A minibinder against a YCII-related domain, one step at a time

An isoleucine on a strand of the target offered a binder both a hydrophobic side chain to lean on and a backbone open to hydrogen bonding. The target was a YCII-related domain-containing protein from Bacteroidota, and its partner was a helical minibinder of 79 residues. All structures and binding outcomes here were predicted by computer, and none was measured.

Target sequence: MKYFIEMFSPKQAWLDLSKEEKSAYLTHVNESSQGLMDQGVAIVSMNENDKDTIQRVDYNFFVIWTIPTDELANAVQKLIVSEGWFNYFDQLNLKGDSTDIFEKLINI

Starting binder: DLVMEYFALWLEASQYRFQINVANDQIAKAREIMRTSPPGSRAYRAAEQMLASAQKNLVRAKAELEKTKPQIEEVKARR

Here is the predicted structure of the unmutated complex.
Amino acid sequence: MKYFIEMFSPKQAWLDLSKEEKSAYLTHVNESSQGLMDQGVAIVSMNENDKDTIQRVDYNFFVIWTIPTDELANAVQKLIVSEGWFNYFDQLNLKGDSTDIFEKLINI
Amino acid sequence: DLVMEYFALWLEASQYRFQINVANDQIAKAREIMRTSPPGSRAYRAAEQMLASAQKNLVRAKAELEKTKPQIEEVKARR
């Protein structure tokens, strides 16, 4: 099981859309993702990024996903690109499995 | 707002899919421990308990997900 994290802020192109255009785009993206959601792609949480966090990453929002397989993780990333998400949002991603972080840190 | 109602139900359904993913991951991990541990060992018994709990959570989350489907379809039909 993969964790996938999106960290993003709106670009001017997003801010220039009407509320109706923003709503239509988000609805379309959600509908386009339905086949992946049916295969087990799932959201853990959608979050605003608190401004008072020490060593804060400078993005407004983050979304945490669980994705059952590497194949589905690749499909999610392809969907984000094909939907033009990066035209509207400045975004960085994280992806990985759980690990014994204490063992990893000790053996570096 | 019907659009906001749709997004809320969509997110709720996704939360149940997350619970299903966690349960399936726990089932797979418990089964691997039971395969590689001596029967009756502490690790084997702990894995049996984890398996039983994860299976109950899986059944519950699947049932809750199925309840969201007609709600989502109703909101889409009213849109």

The binder's first helix lay across the site. Its W10 and L11 touched that isoleucine, target I43, while S14 and Q15 hydrogen-bonded to its backbone. Binder Y6 and F7 rested on a target helix, and F18 and N21 reached target T66. Binder R17 and R79 formed salt bridges with target D38 and E31, respectively. This design was the first baseline, meaning the best design so far.

When S14N was introduced in step 1, the predicted complex was weaker. Asparagine kept the hydrogen bond to the target I43 backbone and added packing against target M37 and I43, but binder L11 lost its contact with that isoleucine. The larger side chain may have disturbed the local fit.

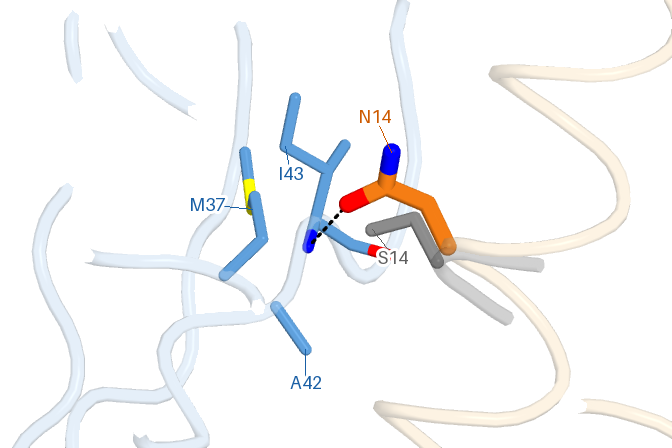
S14N is shown with the old side chain in gray, the new one in orange, and target M37, A42 and I43 in blue. Here and below, any dashes link polar atoms that lie close in one sampled model; the description keeps to bonds found in a majority of the models.

In step 2, the L11V variant's predicted engagement with the target remained about steady. The shorter valine touched target M46 instead of I43, against which binder S14 now packed. This looked like an even trade, and the baseline stood.

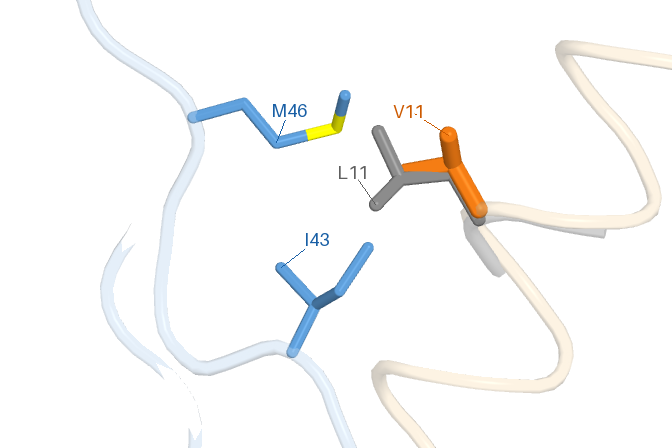
L11V is shown beside target I43 and M46.

The call for F7E in step 3 was that predicted binding went down. Phenylalanine had rested on target L26 and T27, whereas glutamate could not be placed reliably. A charged group probably suited this largely nonpolar contact poorly.

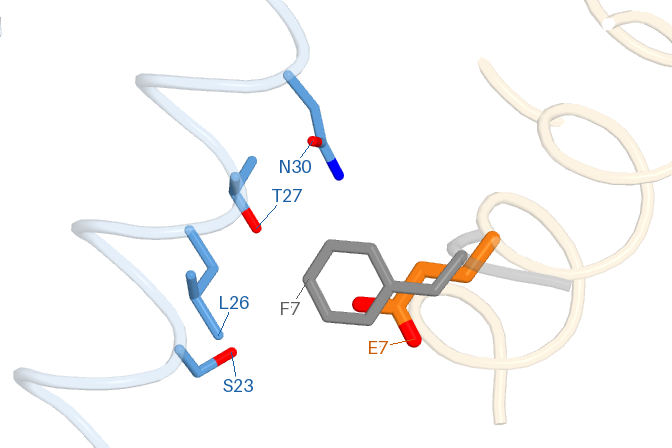
F7E is shown with target S23, L26, T27 and N30.

In step 4, the L11V+R17Y+F18H variant was expected to bind more tightly than the baseline. Valine again met target M46. Tyrosine traded arginine's salt bridge with target D38 for a hydrogen bond and lay against target M37, D38 and G40. Histidine preserved phenylalanine's packing on target V44 and T66, and its polar ring added a hydrogen bond to that threonine. Elsewhere, binder W10 shifted from target M46 to W65, and binder Q15 lost its hydrogen bonds to the strand. No single substitution could be credited, and all three entered the baseline.

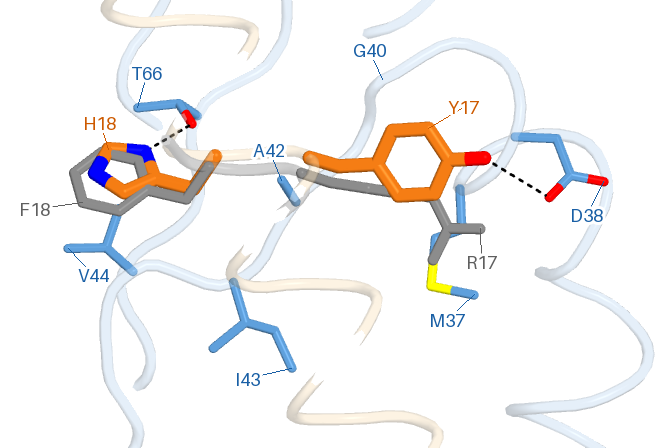
R17Y and F18H are shown with target residues including M37, D38, V44 and T66.

The predicted outcome for Q15W+N21S in step 5 was a large loss against the new baseline. Binder Q15 had only grazed the strand, but N21 had hydrogen-bonded to target G40 and T66. Neither replacement could be positioned with confidence. Serine may have been too short to keep those bonds, or tryptophan too bulky to fit.

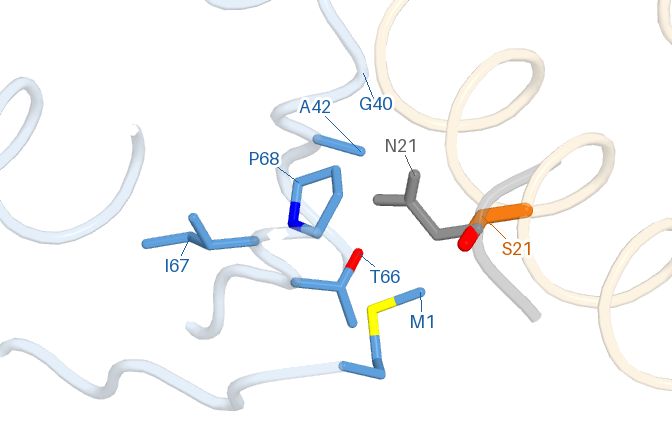
N21S is shown with target residues including G40, T66 and P68.

Step 6 examined S14N on the current baseline, and the result was a large loss in predicted binding. Asparagine again reached target M37 while holding the I43 backbone. Binder Q15 regained its hydrogen bonds, but W10 left target W65 for M46, and binder H18 stopped packing against target T66. The extra bulk seemed to shift how the helix sat.

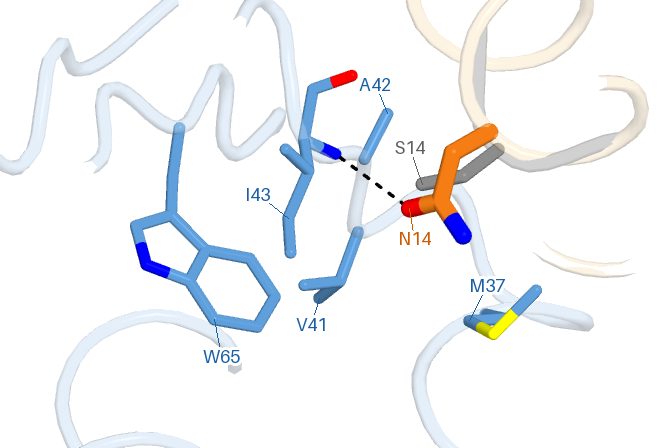
S14N is shown with target residues including M37, I43 and W65.

When S14F+H18N+D25L was introduced in step 7, the modelled complex was far weaker. The original residues had contacted target I43, the V44 and T66 pair, and M1, respectively, and none of their replacements had a dependable position. Crowding by phenylalanine was plausible, but could not be separated from the other changes.

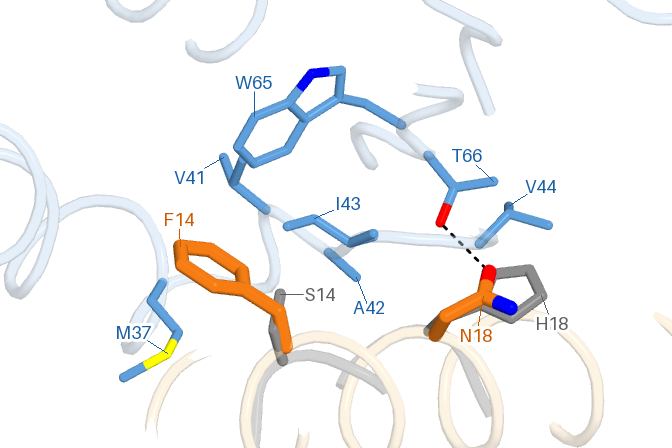
S14F and H18N are shown with target residues including M37, I43, V44 and T66.

In step 8, the Y17R+R79M variant's predicted engagement with the target intensified. Restoring arginine recovered the salt bridge to target D38 and the hydrogen bond to the target M37 backbone. At the binder's tail, methionine gave up the bridge to target E31 and only brushed T27. However, binder K76 on the second helix took over that bridge, and binder Y6 hydrogen-bonded to the same glutamate. Pairing both target acids with positive charges probably helped, though neither substitution was tested alone. Both were carried forward.

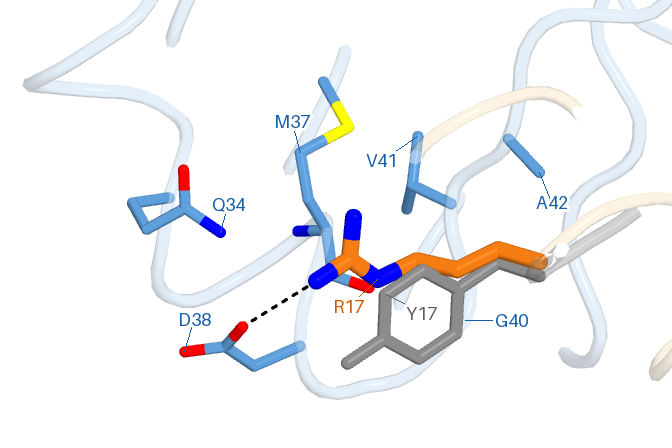
Y17R is shown with target residues including Q34, M37 and D38.

For Q49R in step 9, the computed call was flat. Neither side chain at this position on the second helix made lasting contact with the target, and the substitution was not kept.

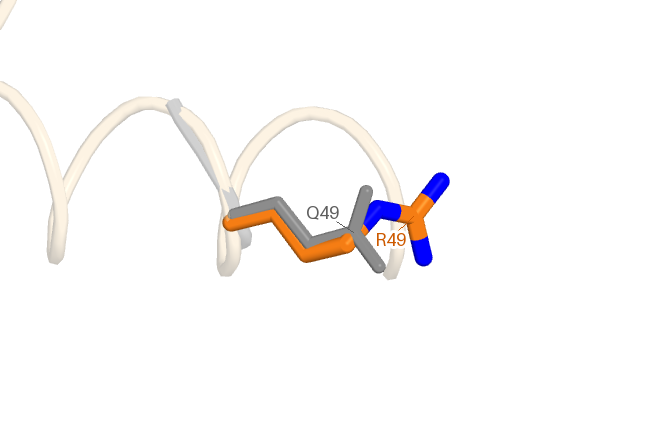
Q49R is shown with no target residue near enough to draw.

In step 10, the K76R variant was expected to bind more weakly than the baseline. Arginine kept the salt bridge to target E31 but packed against T27 instead. Binder Y6 lost its hydrogen bond to target E31 and its contact with N30. Conserving the charge apparently did not preserve the arrangement around it.

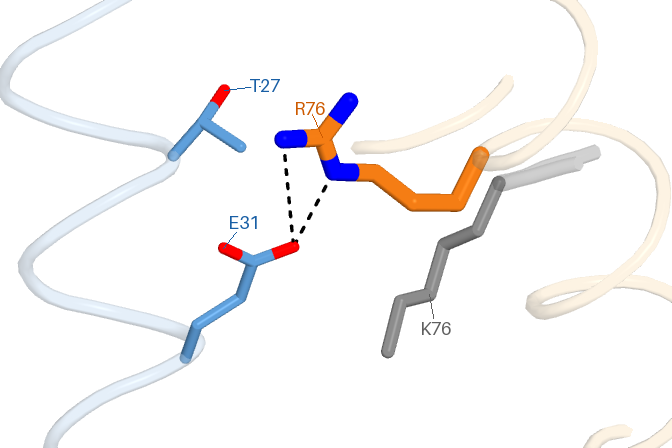
K76R is shown beside target T27 and E31.

The predicted outcome for S14N+I33T+K76R in step 11 was a loss. Asparagine pressed against target M37 and I43 without serine's hydrogen bond, and binder Y6 lost the same contacts as in step 10. Binder position 33 had no stable target contact before or after. The result agreed with the separate tests of S14N and K76R.

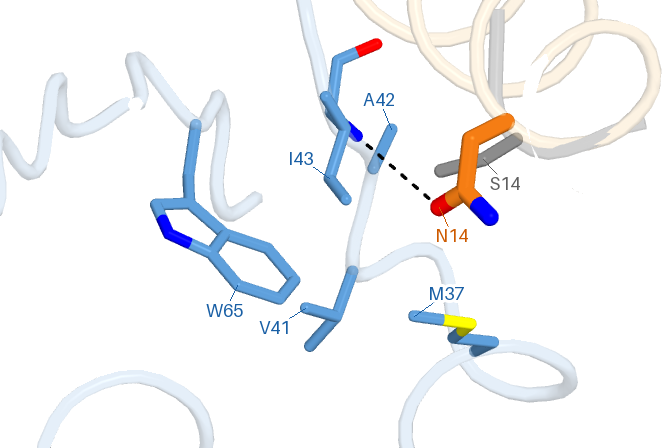
S14N is shown among target M37, V41, A42, I43 and W65.

Step 12 examined V11F+H18Y+M79R, and computed binding fell below the baseline. Phenylalanine spread across target I43, S45 and M46, and arginine regained its bridge to target E31. Tyrosine kept histidine's packing but lacked its hydrogen bond to target T66. Binder Y6 also lost its bond to target E31, and binder W10 parted from target W65. These losses may have outweighed the added contacts.

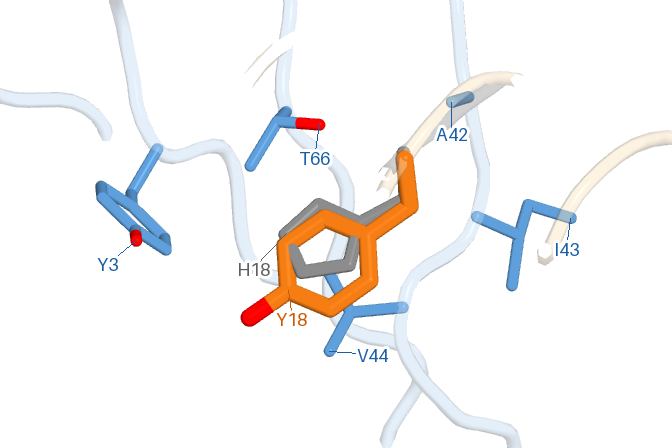
H18Y is shown with target residues including I43, V44 and T66.

When S14A was introduced in step 13, the predicted complex was tighter. Alanine still packed against target I43 and made a backbone-to-backbone hydrogen bond with it, which needed no hydroxyl. Binder Q15 and H18 now also packed against that isoleucine, and R17 reached target A42. The small methyl group probably let the helix settle closer to the strand. S14A joined the baseline.

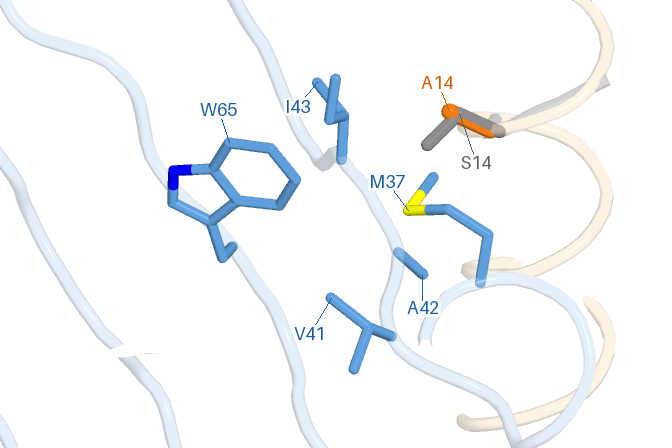
S14A is shown with target residues including M37, A42 and I43.

In step 14, the A14N+Q19P variant's predicted engagement stayed about level. Asparagine retained the backbone bond to target I43 and added contact with M37, while binder H18 slipped off the isoleucine. Binder position 19 had no persistent target contact either way. The contacts did not explain this tolerance, given asparagine's earlier results and proline's tendency to disrupt helices. Neither substitution was kept.

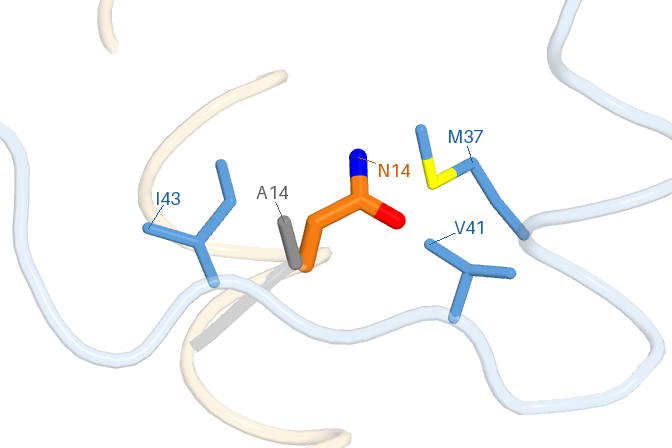
A14N is shown beside target M37, V41 and I43.

The call for K76L in step 15 was that predicted binding dropped. Leucine could not form lysine's salt bridge and scarcely reached target E31, while binder Y6 again lost its bond to that glutamate and its packing on target N30. Together with step 10, this suggested that lysine's charge and shape both mattered.

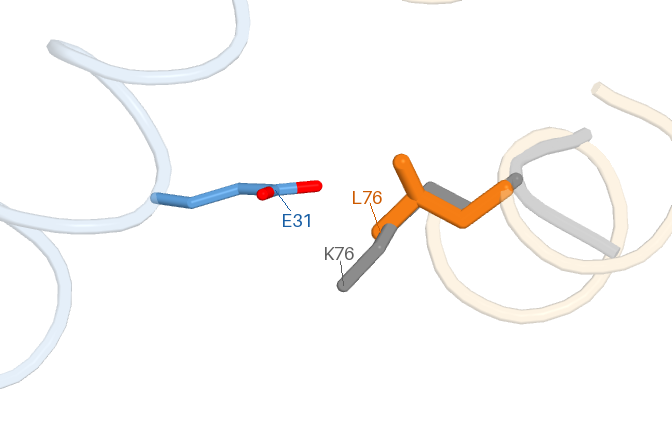
K76L is shown beside target E31.

In step 16, the A54G variant was expected to bind about as tightly as the baseline. Neither residue at this position on the second helix held a contact with the target, and the baseline kept alanine.

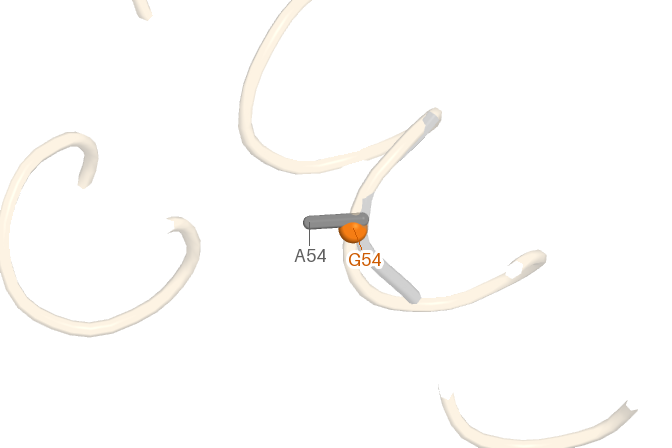
A54G is shown with no target residue close enough to appear.

The predicted outcome for A14N+K56A+K76R in step 17 was a large loss. Asparagine reached target M37, while binder Q15 and H18 lost their packing on target I43. Arginine held the bridge to target E31, but binder Y6 lost its hydrogen bond there. Binder position 56 made no regular target contact in either form. Disturbing two parts of the interface together may have accounted for the size of the drop.

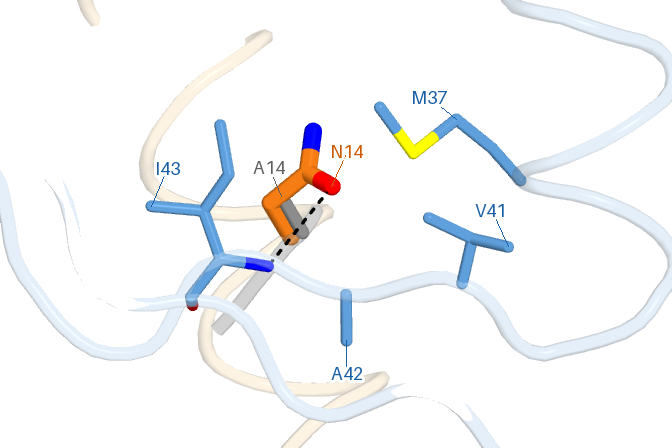
A14N is shown with target M37, V41, A42 and I43.

The best design overall came from step 13. It differed from the start by L11V+S14A+F18H+R79M and was predicted to bind far better.

Final binder: DLVMEYFALWVEAAQYRHQINVANDQIAKAREIMRTSPPGSRAYRAAEQMLASAQKNLVRAKAELEKTKPQIEEVKARM

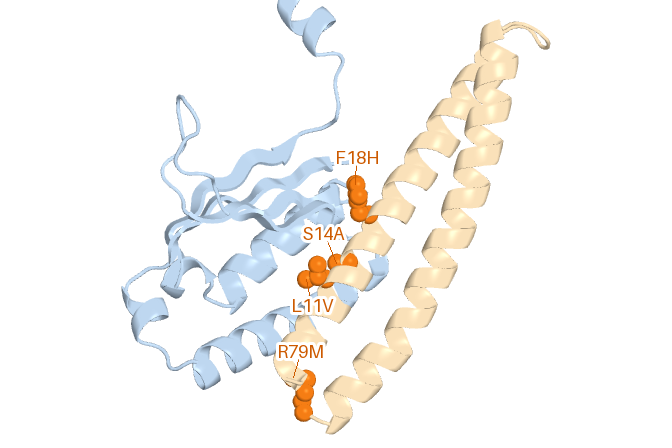
The final complex is shown with the target in pale blue, the binder in pale orange, and side chains that differ from the start as orange spheres.

For this target, the predictions favored a binder helix seated snugly against target I43, with a small residue, best alanine, at binder position 14. Aromatic side chains at binder positions 6, 7 and 10 covered the surface from target L26 to W65, and either valine or leucine served at binder position 11. Binder H18 and N21 supplied hydrogen bonds around target T66. The preferred charge pairs joined binder R17 to target D38, and binder K76, supported by Y6, to target E31.

The predictions disfavored glutamate at binder position 7, arginine or leucine at 76 and, in most settings, larger residues at 14. Combinations that replaced binder H18 or N21 also fared poorly, although those effects were never isolated. Extra contacts at one position were of little predicted value when neighboring residues lost theirs.